# Mutational analysis of a minibinder against a ketosteroid isomerase-like protein

A methionine, set between a glycine and a proline in a loop, marked the site examined on the target, a ketosteroid isomerase-like protein from Streptosporangiales. The binder was a 63-residue design with two helices. All structures and binding outcomes reported here were computed, and none was measured.

Target sequence: MDVIRGYYDAMRHKSADELAELYAEDAVHEFPFRMDGMPEALHGREQIRAAYTATWGASPFDVTDVRDVVVHRGLDPEVFVSEHTVVGTVAGQVLSVPGLLVLRVRDGLIVHNRDYMDATAVTRIRQAA

Starting binder sequence: MSEEFLEEFEELKEEFEERMEEQLEEAVDIYAENSDASDEEAEEFKENLEKFFNYFFLIFFEN

The two are predicted to dock like this:
């Protein structure tokens, strides 16, 4: 539970260092809803740190909140599913991006994260205008 | 979509493209330094990260 709270705090703070410290050194962060050509995963704490340093440093999406967090425990006691909505702005427009994480946690650290993000939120803003 | 929104969005797209190259190089340096990565490992990460950035670019700017 503390690692999940820390995950969303790192997102709110846009702190890649806070995020990376939640992962085991050899953890894997996957993107199961990836587009063709996108990498399947980031391998290890330091790839995760570097990728999110760059992403949060360059991203036009300004995260302002993480809401609607619901945590489910898997049949395997190491496994958790955490549903959430990331809220932020792009060009002054509010964007809500629902998603979920399927986490394997061992010794208080994430060893595997399957990061499911709904990218259609941007399309809906353009269509709604 | 208002013309004002579209103009601001296009400006953000141009800013993102400029910053992406800088952030990519910085990210590769951070990874290589922190993990004692070989030149080959750093190059593989760079290629992987380029795909990662392209994914976020498509989400925010290409639909």
């Amino acid at each position: 539970m503390d690692v999940i709270r820390g995950y969303y705090d790192a997102m709110r703070h846009k702190s890649a260092d806070e995020l990376a410290e939640l992962y085991a050194e050899d953890a894997v962060h996957e993107f199961p809803f990836r587009m063709d050509g996108m990498p399947e995963a980031l391998h290890g704490r330091e790839q995760i740190r570097a990728a999110y340093t760059a992403t949060w440093g360059a991203s036009p999406f300004d995260v302002t909140d993480v809401r609607d967090v619901v945590v489910h425990r898997g049949l395997d006691p190491e496994v958790f599913v955490s549903e959430h909505t990331v809220v932020g702005t792009v060009a002054g427009q509010v964007l809500s991006v629902p998603g979920l994480l399927v986490l394997r946690v061992r010794d208080g650290l994430i060893v595997h994260n399957r990061d499911y993000m709904d990218a259609t939120a941007v399309t809906r803003i353009r269509q709604a205008a | 979509m208002s013309e004002e929104f579209l103009e601001e969005f296009e400006e953000l797209k141009e800013e993102f493209e400029e910053r992406m190259e800088e952030q990519l190089e910085e990210a590769v340096d951070i990874y290589a330094e922190n993990s004692d990565a070989s030149d080959e490992e750093a190059e593989e990460f760079k290629e992987n990260l380029e795909k990662f950035f392209n994914y976020f670019f498509l989400i925010f700017f290409e639909n």

Each mutant was made from the best design so far and compared with it. Mutations always refer to the binder.

(1) F5Y added a hydroxyl to Phe5 in helix 1. The starting design could not be placed reliably on the target, so its residues had no assignable contacts. The mutation moved predicted binding essentially nowhere. The mutant's placement was also uncertain, and the starting design was retained.

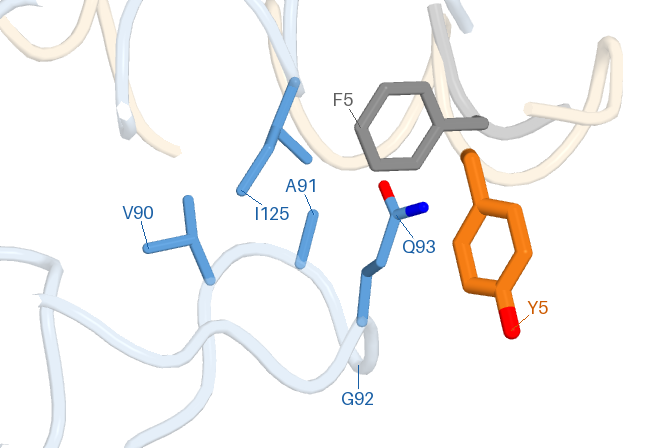
F5Y is shown near target Ala91, Gln93 and Ile125, with the old side chain in gray, the new one in orange and target residues in blue. In every panel, a dashed line is a polar contact in that particular model; the description keeps to bonds found in a majority of the models.

(2) F56Y made the same substitution at Phe56 in helix 2. Predicted affinity for this mutant stayed about the same. The added hydroxyl produced no defined binding mode and was not kept.

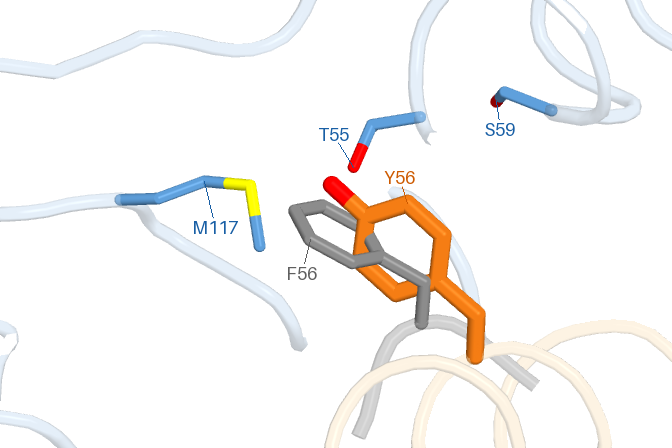
F56Y is shown with target Thr55, Ser59 and Met117.

(3) F9I and F45G replaced an aromatic ring in each helix. The model suggested that the pair hindered recognition of the target, and it was discarded. No reliable contacts were available to explain this, although glycine may have destabilized helix 2.

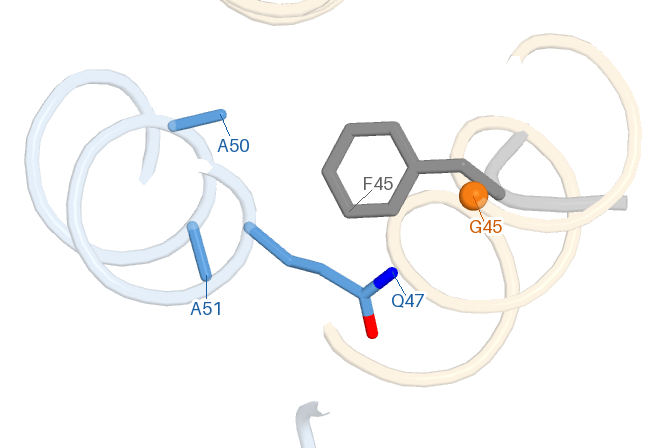
F45G is shown with target Gln47, Ala50 and Ala51.

(4) A27M and N34D enlarged an alanine and turned an amide into an acid, both in helix 1. What followed was a drop in predicted binding. The complex remained too uncertain to implicate either the bulk or the charge, and neither mutation was kept.

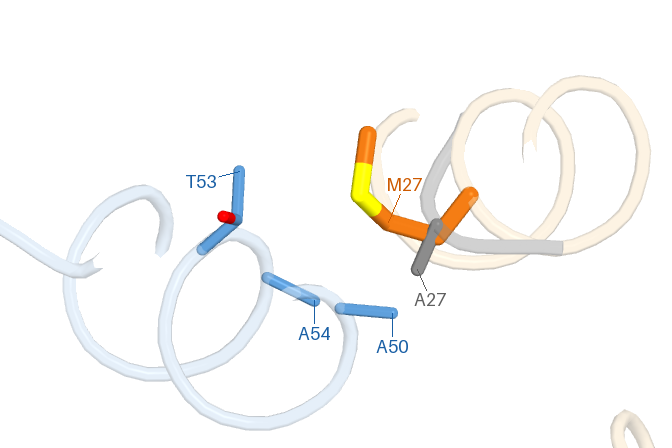
A27M is shown with target Ala50, Thr53 and Ala54.

(5) F5M and F52W put a flexible side chain in helix 1 and a larger ring in helix 2. As a variant of the starting design, this mutant was predicted to be about equally effective. It still lacked a dependable position on the target and was set aside.

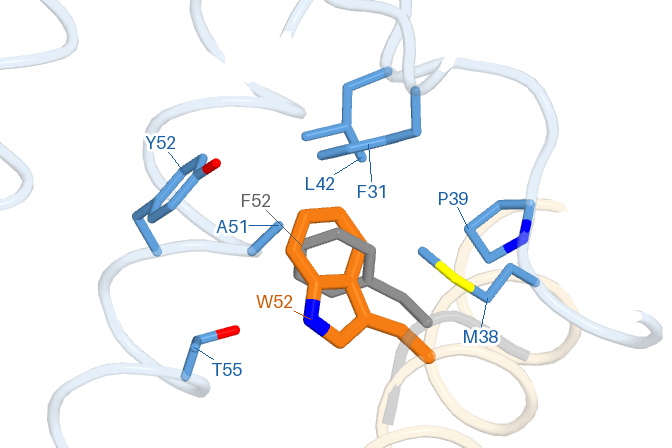
F52W is shown with target Phe31, Met38, Pro39 and Thr55.

(6) F52M and L58T replaced Phe52 with methionine and Leu58 with a smaller, polar residue, both in helix 2. If they were made, the model indicated, binding would probably improve. The binder now took a defined position, with its Met52 against target Met38 and Pro39, while its Thr58 made no lasting contact. Flexible methionine may have fitted this loop better than a rigid ring, but the mutations were not tested separately. This mutant became the best design so far.

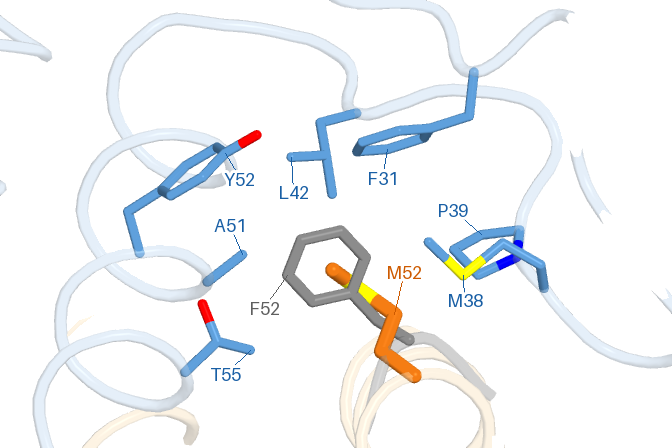
F52M is shown with target Phe31, Met38, Pro39 and Thr55.

(7) E8L, K51R and M52E were introduced together. Binder Glu8 in helix 1 had grazed target Ala91, while in helix 2 Lys51 had touched target Gly37 and Met52 had rested on target Met38 and Pro39. The combination pushed predicted binding sharply downward and was rejected. The defined binding mode disappeared, plausibly because a charge at position 52 was costly to bury against nonpolar residues, though the other mutations may have contributed.

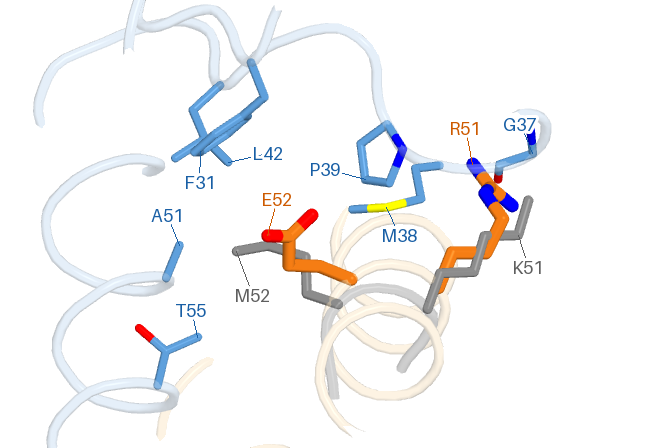
M52E and K51R are shown with target Gly37, Met38 and Pro39.

(8) M1S, E26K and N48M altered three separate regions. The binder's terminal Met1 had touched target Arg126 and Ala129, Glu26 in helix 1 had no regular partner, and Asn48 in helix 2 had touched target Pro39. Predicted affinity went up, and all three were carried forward. Binder Met48 reached target Leu42 as well as Pro39, binder Lys26 met target Thr53, and the terminal contacts were lost. Broader nonpolar packing at position 48 was one possible cause, but contacts also shifted elsewhere.

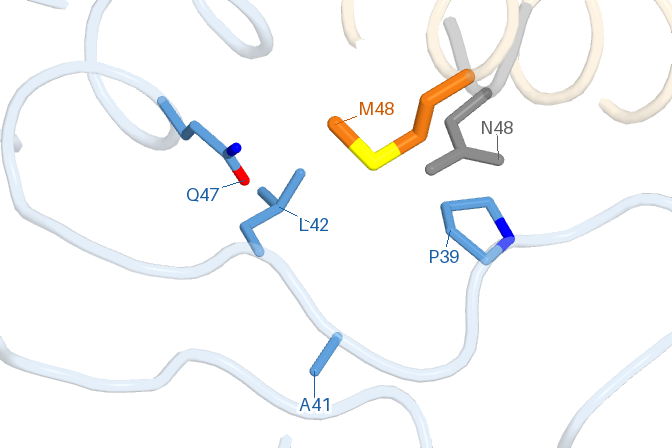
N48M is shown with target Pro39, Ala41, Leu42 and Gln47.

(9) N34R replaced an asparagine in helix 1 that hydrogen-bonded to target Glu46. The model suggested little effect on recognition, and Asn34 was retained. The arginine formed a salt bridge with target Glu46 but also lay close to target Arg49, so repulsion may have offset the attraction.

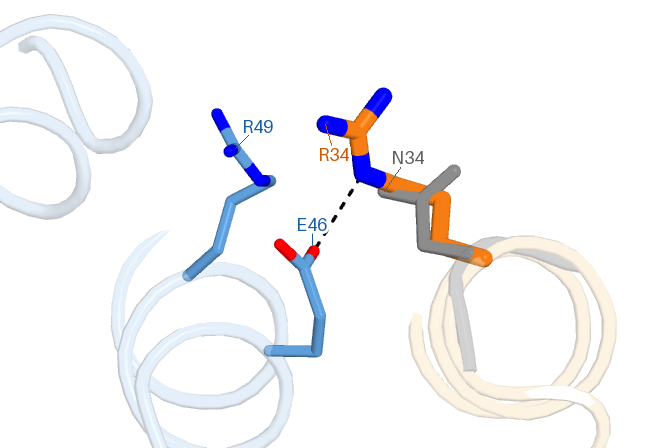
N34R is shown with target Glu46 and Arg49.

(10) F9L and E21P both fell in helix 1, where Phe9 had touched target Arg126 and Glu21 had no persistent contact. What resulted was a rise in predicted binding, and both were kept. Binder Leu9 contacted target Ala91 as well as Arg126, and binder Phe5, Ile30 and Ser35 gained contacts while others in mid-helix were lost. Pro21 did not engage the target. Leucine may have fitted better, or proline may have bent the helix and redistributed its packing.

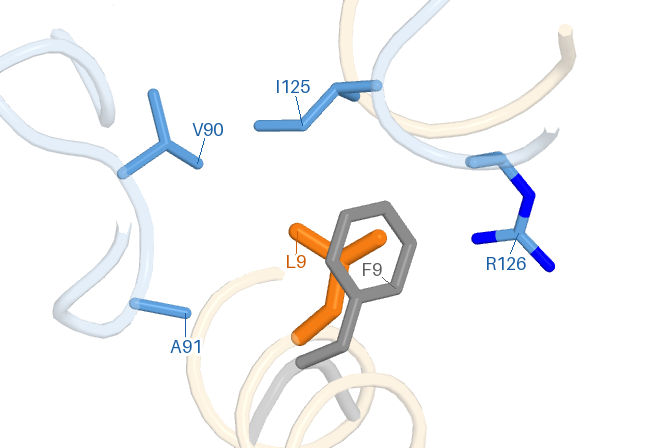
F9L is shown with target Val90, Ala91, Ile125 and Arg126.

(11) F60Y added a hydroxyl to a helix 2 ring seated among target Pro60, Phe61, Val90 and Val122. Relative to the best design so far, the mutant was a comparable binder in the model and was not adopted. Tyrosine kept the same partners, suggesting that the ring supplied the packing and the hydroxyl added little.

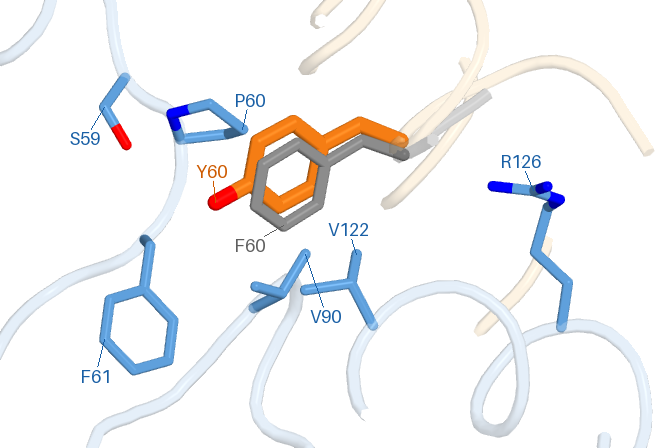
F60Y is shown with target Pro60, Phe61, Val90 and Val122.

(12) F5S removed a helix 1 ring that lay against target Ala91, Gln93, Ile125 and Ala129. If it were made, binding would be expected to suffer, so Phe5 stayed. Serine hydrogen-bonded to target Gln93 but lost the other partners, and that bond apparently did not repay the lost nonpolar packing.

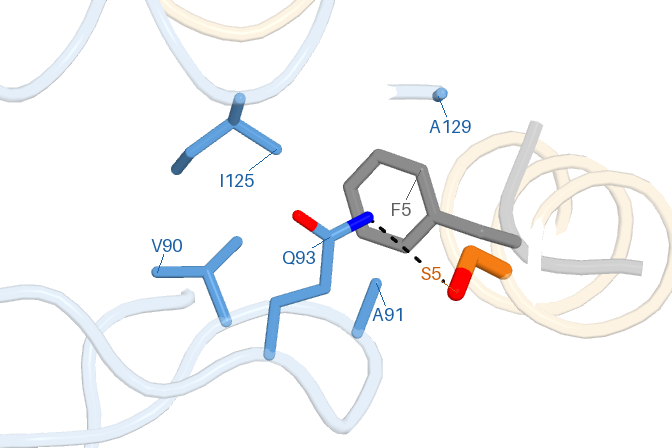
F5S is shown with target Ala91, Gln93, Ile125 and Ala129.

(13) F53L shrank a helix 2 side chain that had touched target Ala54. This single mutation pushed predicted binding upward and was carried forward. Leucine contacted both Ala54 and Thr55 of the target, and binder Phe56 gained contact with target Met38. The smaller side chain probably let helix 2 settle more snugly against the target helix.

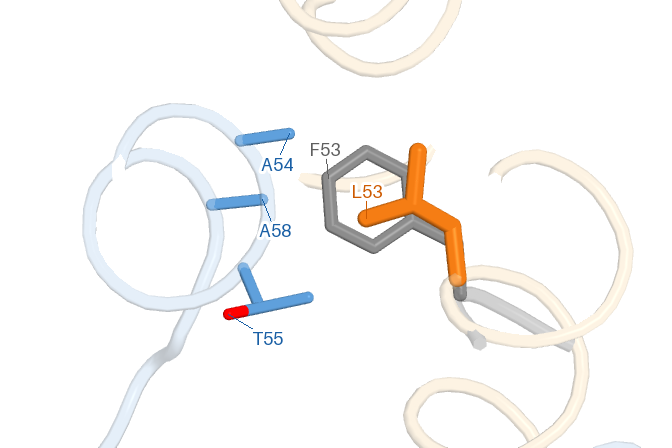
F53L is shown with target Ala54, Thr55 and Ala58.

(14) L53S and F56V shortened neighbors on helix 2. Binder Leu53 had rested on target Ala54 and Thr55, and binder Phe56 on target Met38, Thr55 and Met117. Predicted affinity fell steeply, and the pair was dropped. The serine made no stable contact, and the valine reached only target Thr55. Lost hydrophobic packing was the likely cause, although it could not be apportioned between the two.

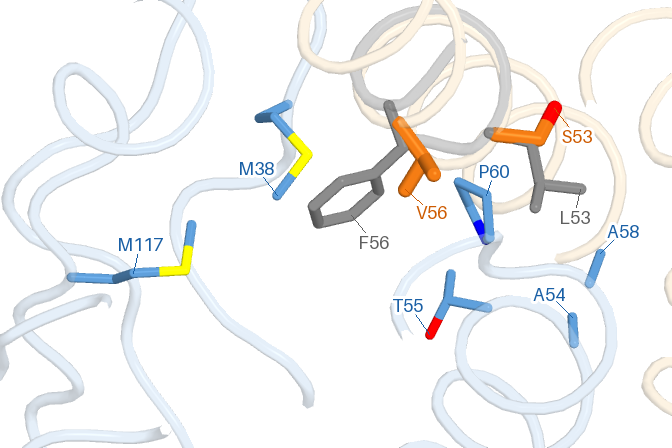
F56V and L53S are shown with target Met38, Ala54, Thr55 and Met117.

(15) I59V and E62I lay near the binder's C terminus. Ile59 in helix 2 had touched target Val122 and Thr123, and Glu62 in the following loop had brushed target Arg126. The model suggested that the pair impaired recognition, and it was not kept. The valine retained only target Val122, and the new isoleucine scarcely reached target Arg126. Packing may thus have been lost at position 59 while a hydrophobic group was left exposed at 62.

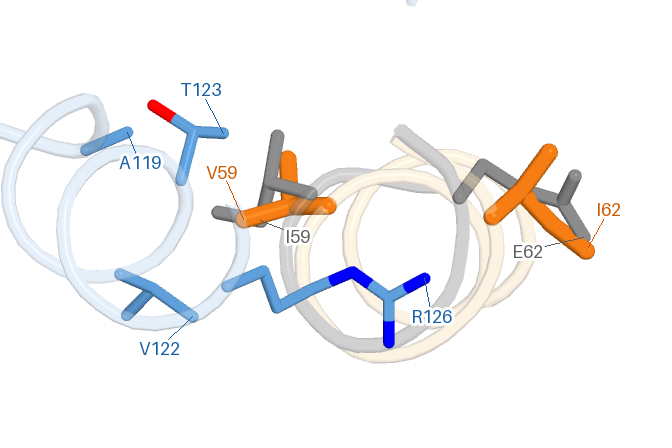
I59V and E62I are shown with target Ala119, Val122, Thr123 and Arg126.

(16) Q23L, Y55F and I59L involved both binder helices. Gln23 in helix 1 had touched target Gly57 and Ala58. In helix 2, Tyr55 had lain on target Met35, Gly37 and Met38, and Ile59 on target Val122 and Thr123. What emerged was a large rise in predicted binding, and all three were kept. Binder Leu23 added target Ala54, Phe55 kept the tyrosine's partners, and Leu59 exchanged target Thr123 for Ala119. Binder Met52 also reached target Phe31. Burying fewer polar groups against this nonpolar surface may have helped, but no mutation was isolated.

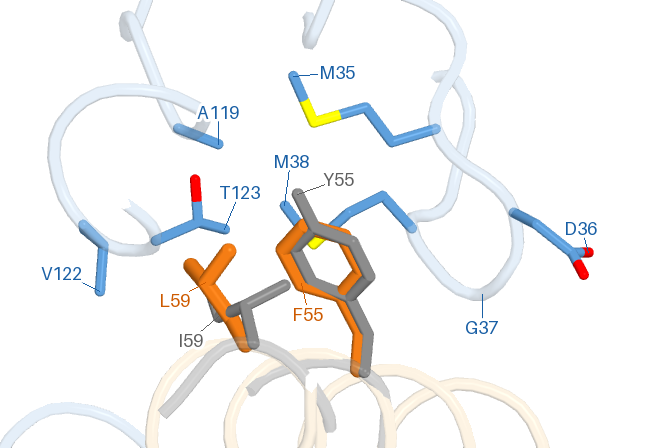
Y55F and I59L are shown with target Met35, Gly37, Met38, Ala119 and Val122.

Mutant 16 was the best design overall, with a confidently modelled interface and far better predicted binding than the starting design. It carried M1S, F9L, E21P, Q23L, E26K, N48M, F52M, F53L, Y55F, L58T and I59L.

Final binder sequence: SSEEFLEELEELKEEFEERMPELLEKAVDIYAENSDASDEEAEEFKEMLEKMLNFFFTLFFEN

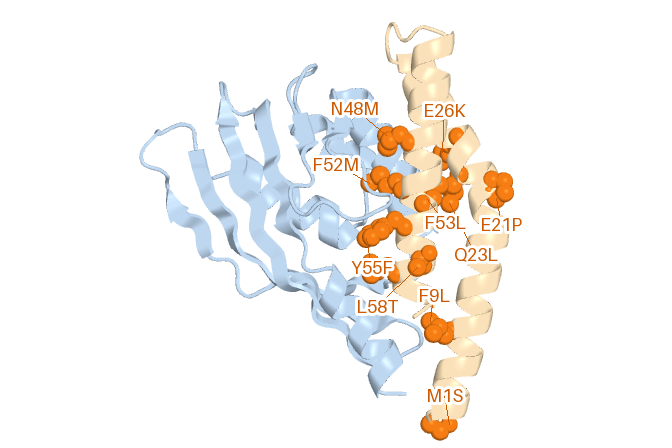
The final complex is shown with the target in pale blue, the binder in pale orange and side chains that differ from the start as orange spheres.

Overall, the predictions favored a largely hydrophobic binder face with side chains sized to their sites. On helix 2, methionines at 48 and 52 and phenylalanines at 55 and 56 covered the region around target Met38, and leucine at 53 suited target Ala54 and Thr55 better than phenylalanine did. Leucine at 59 and an aromatic ring at 60 met the patch around target Val122. On helix 1, the favored design had a large nonpolar residue at 5, leucines at 9 and 23, and a hydrogen-bonding asparagine at 34 opposite target Glu46. The preferences at binder positions 5 and 53 rested on single mutations, whereas most others were inferred from combinations.

The predictions argued against serine at binder position 5 and, less directly, against charge at 52, short side chains at 53, 56 and 59, and glycine at 45. Neither a salt bridge from position 34 nor a hydroxyl at 60 brought a predicted gain.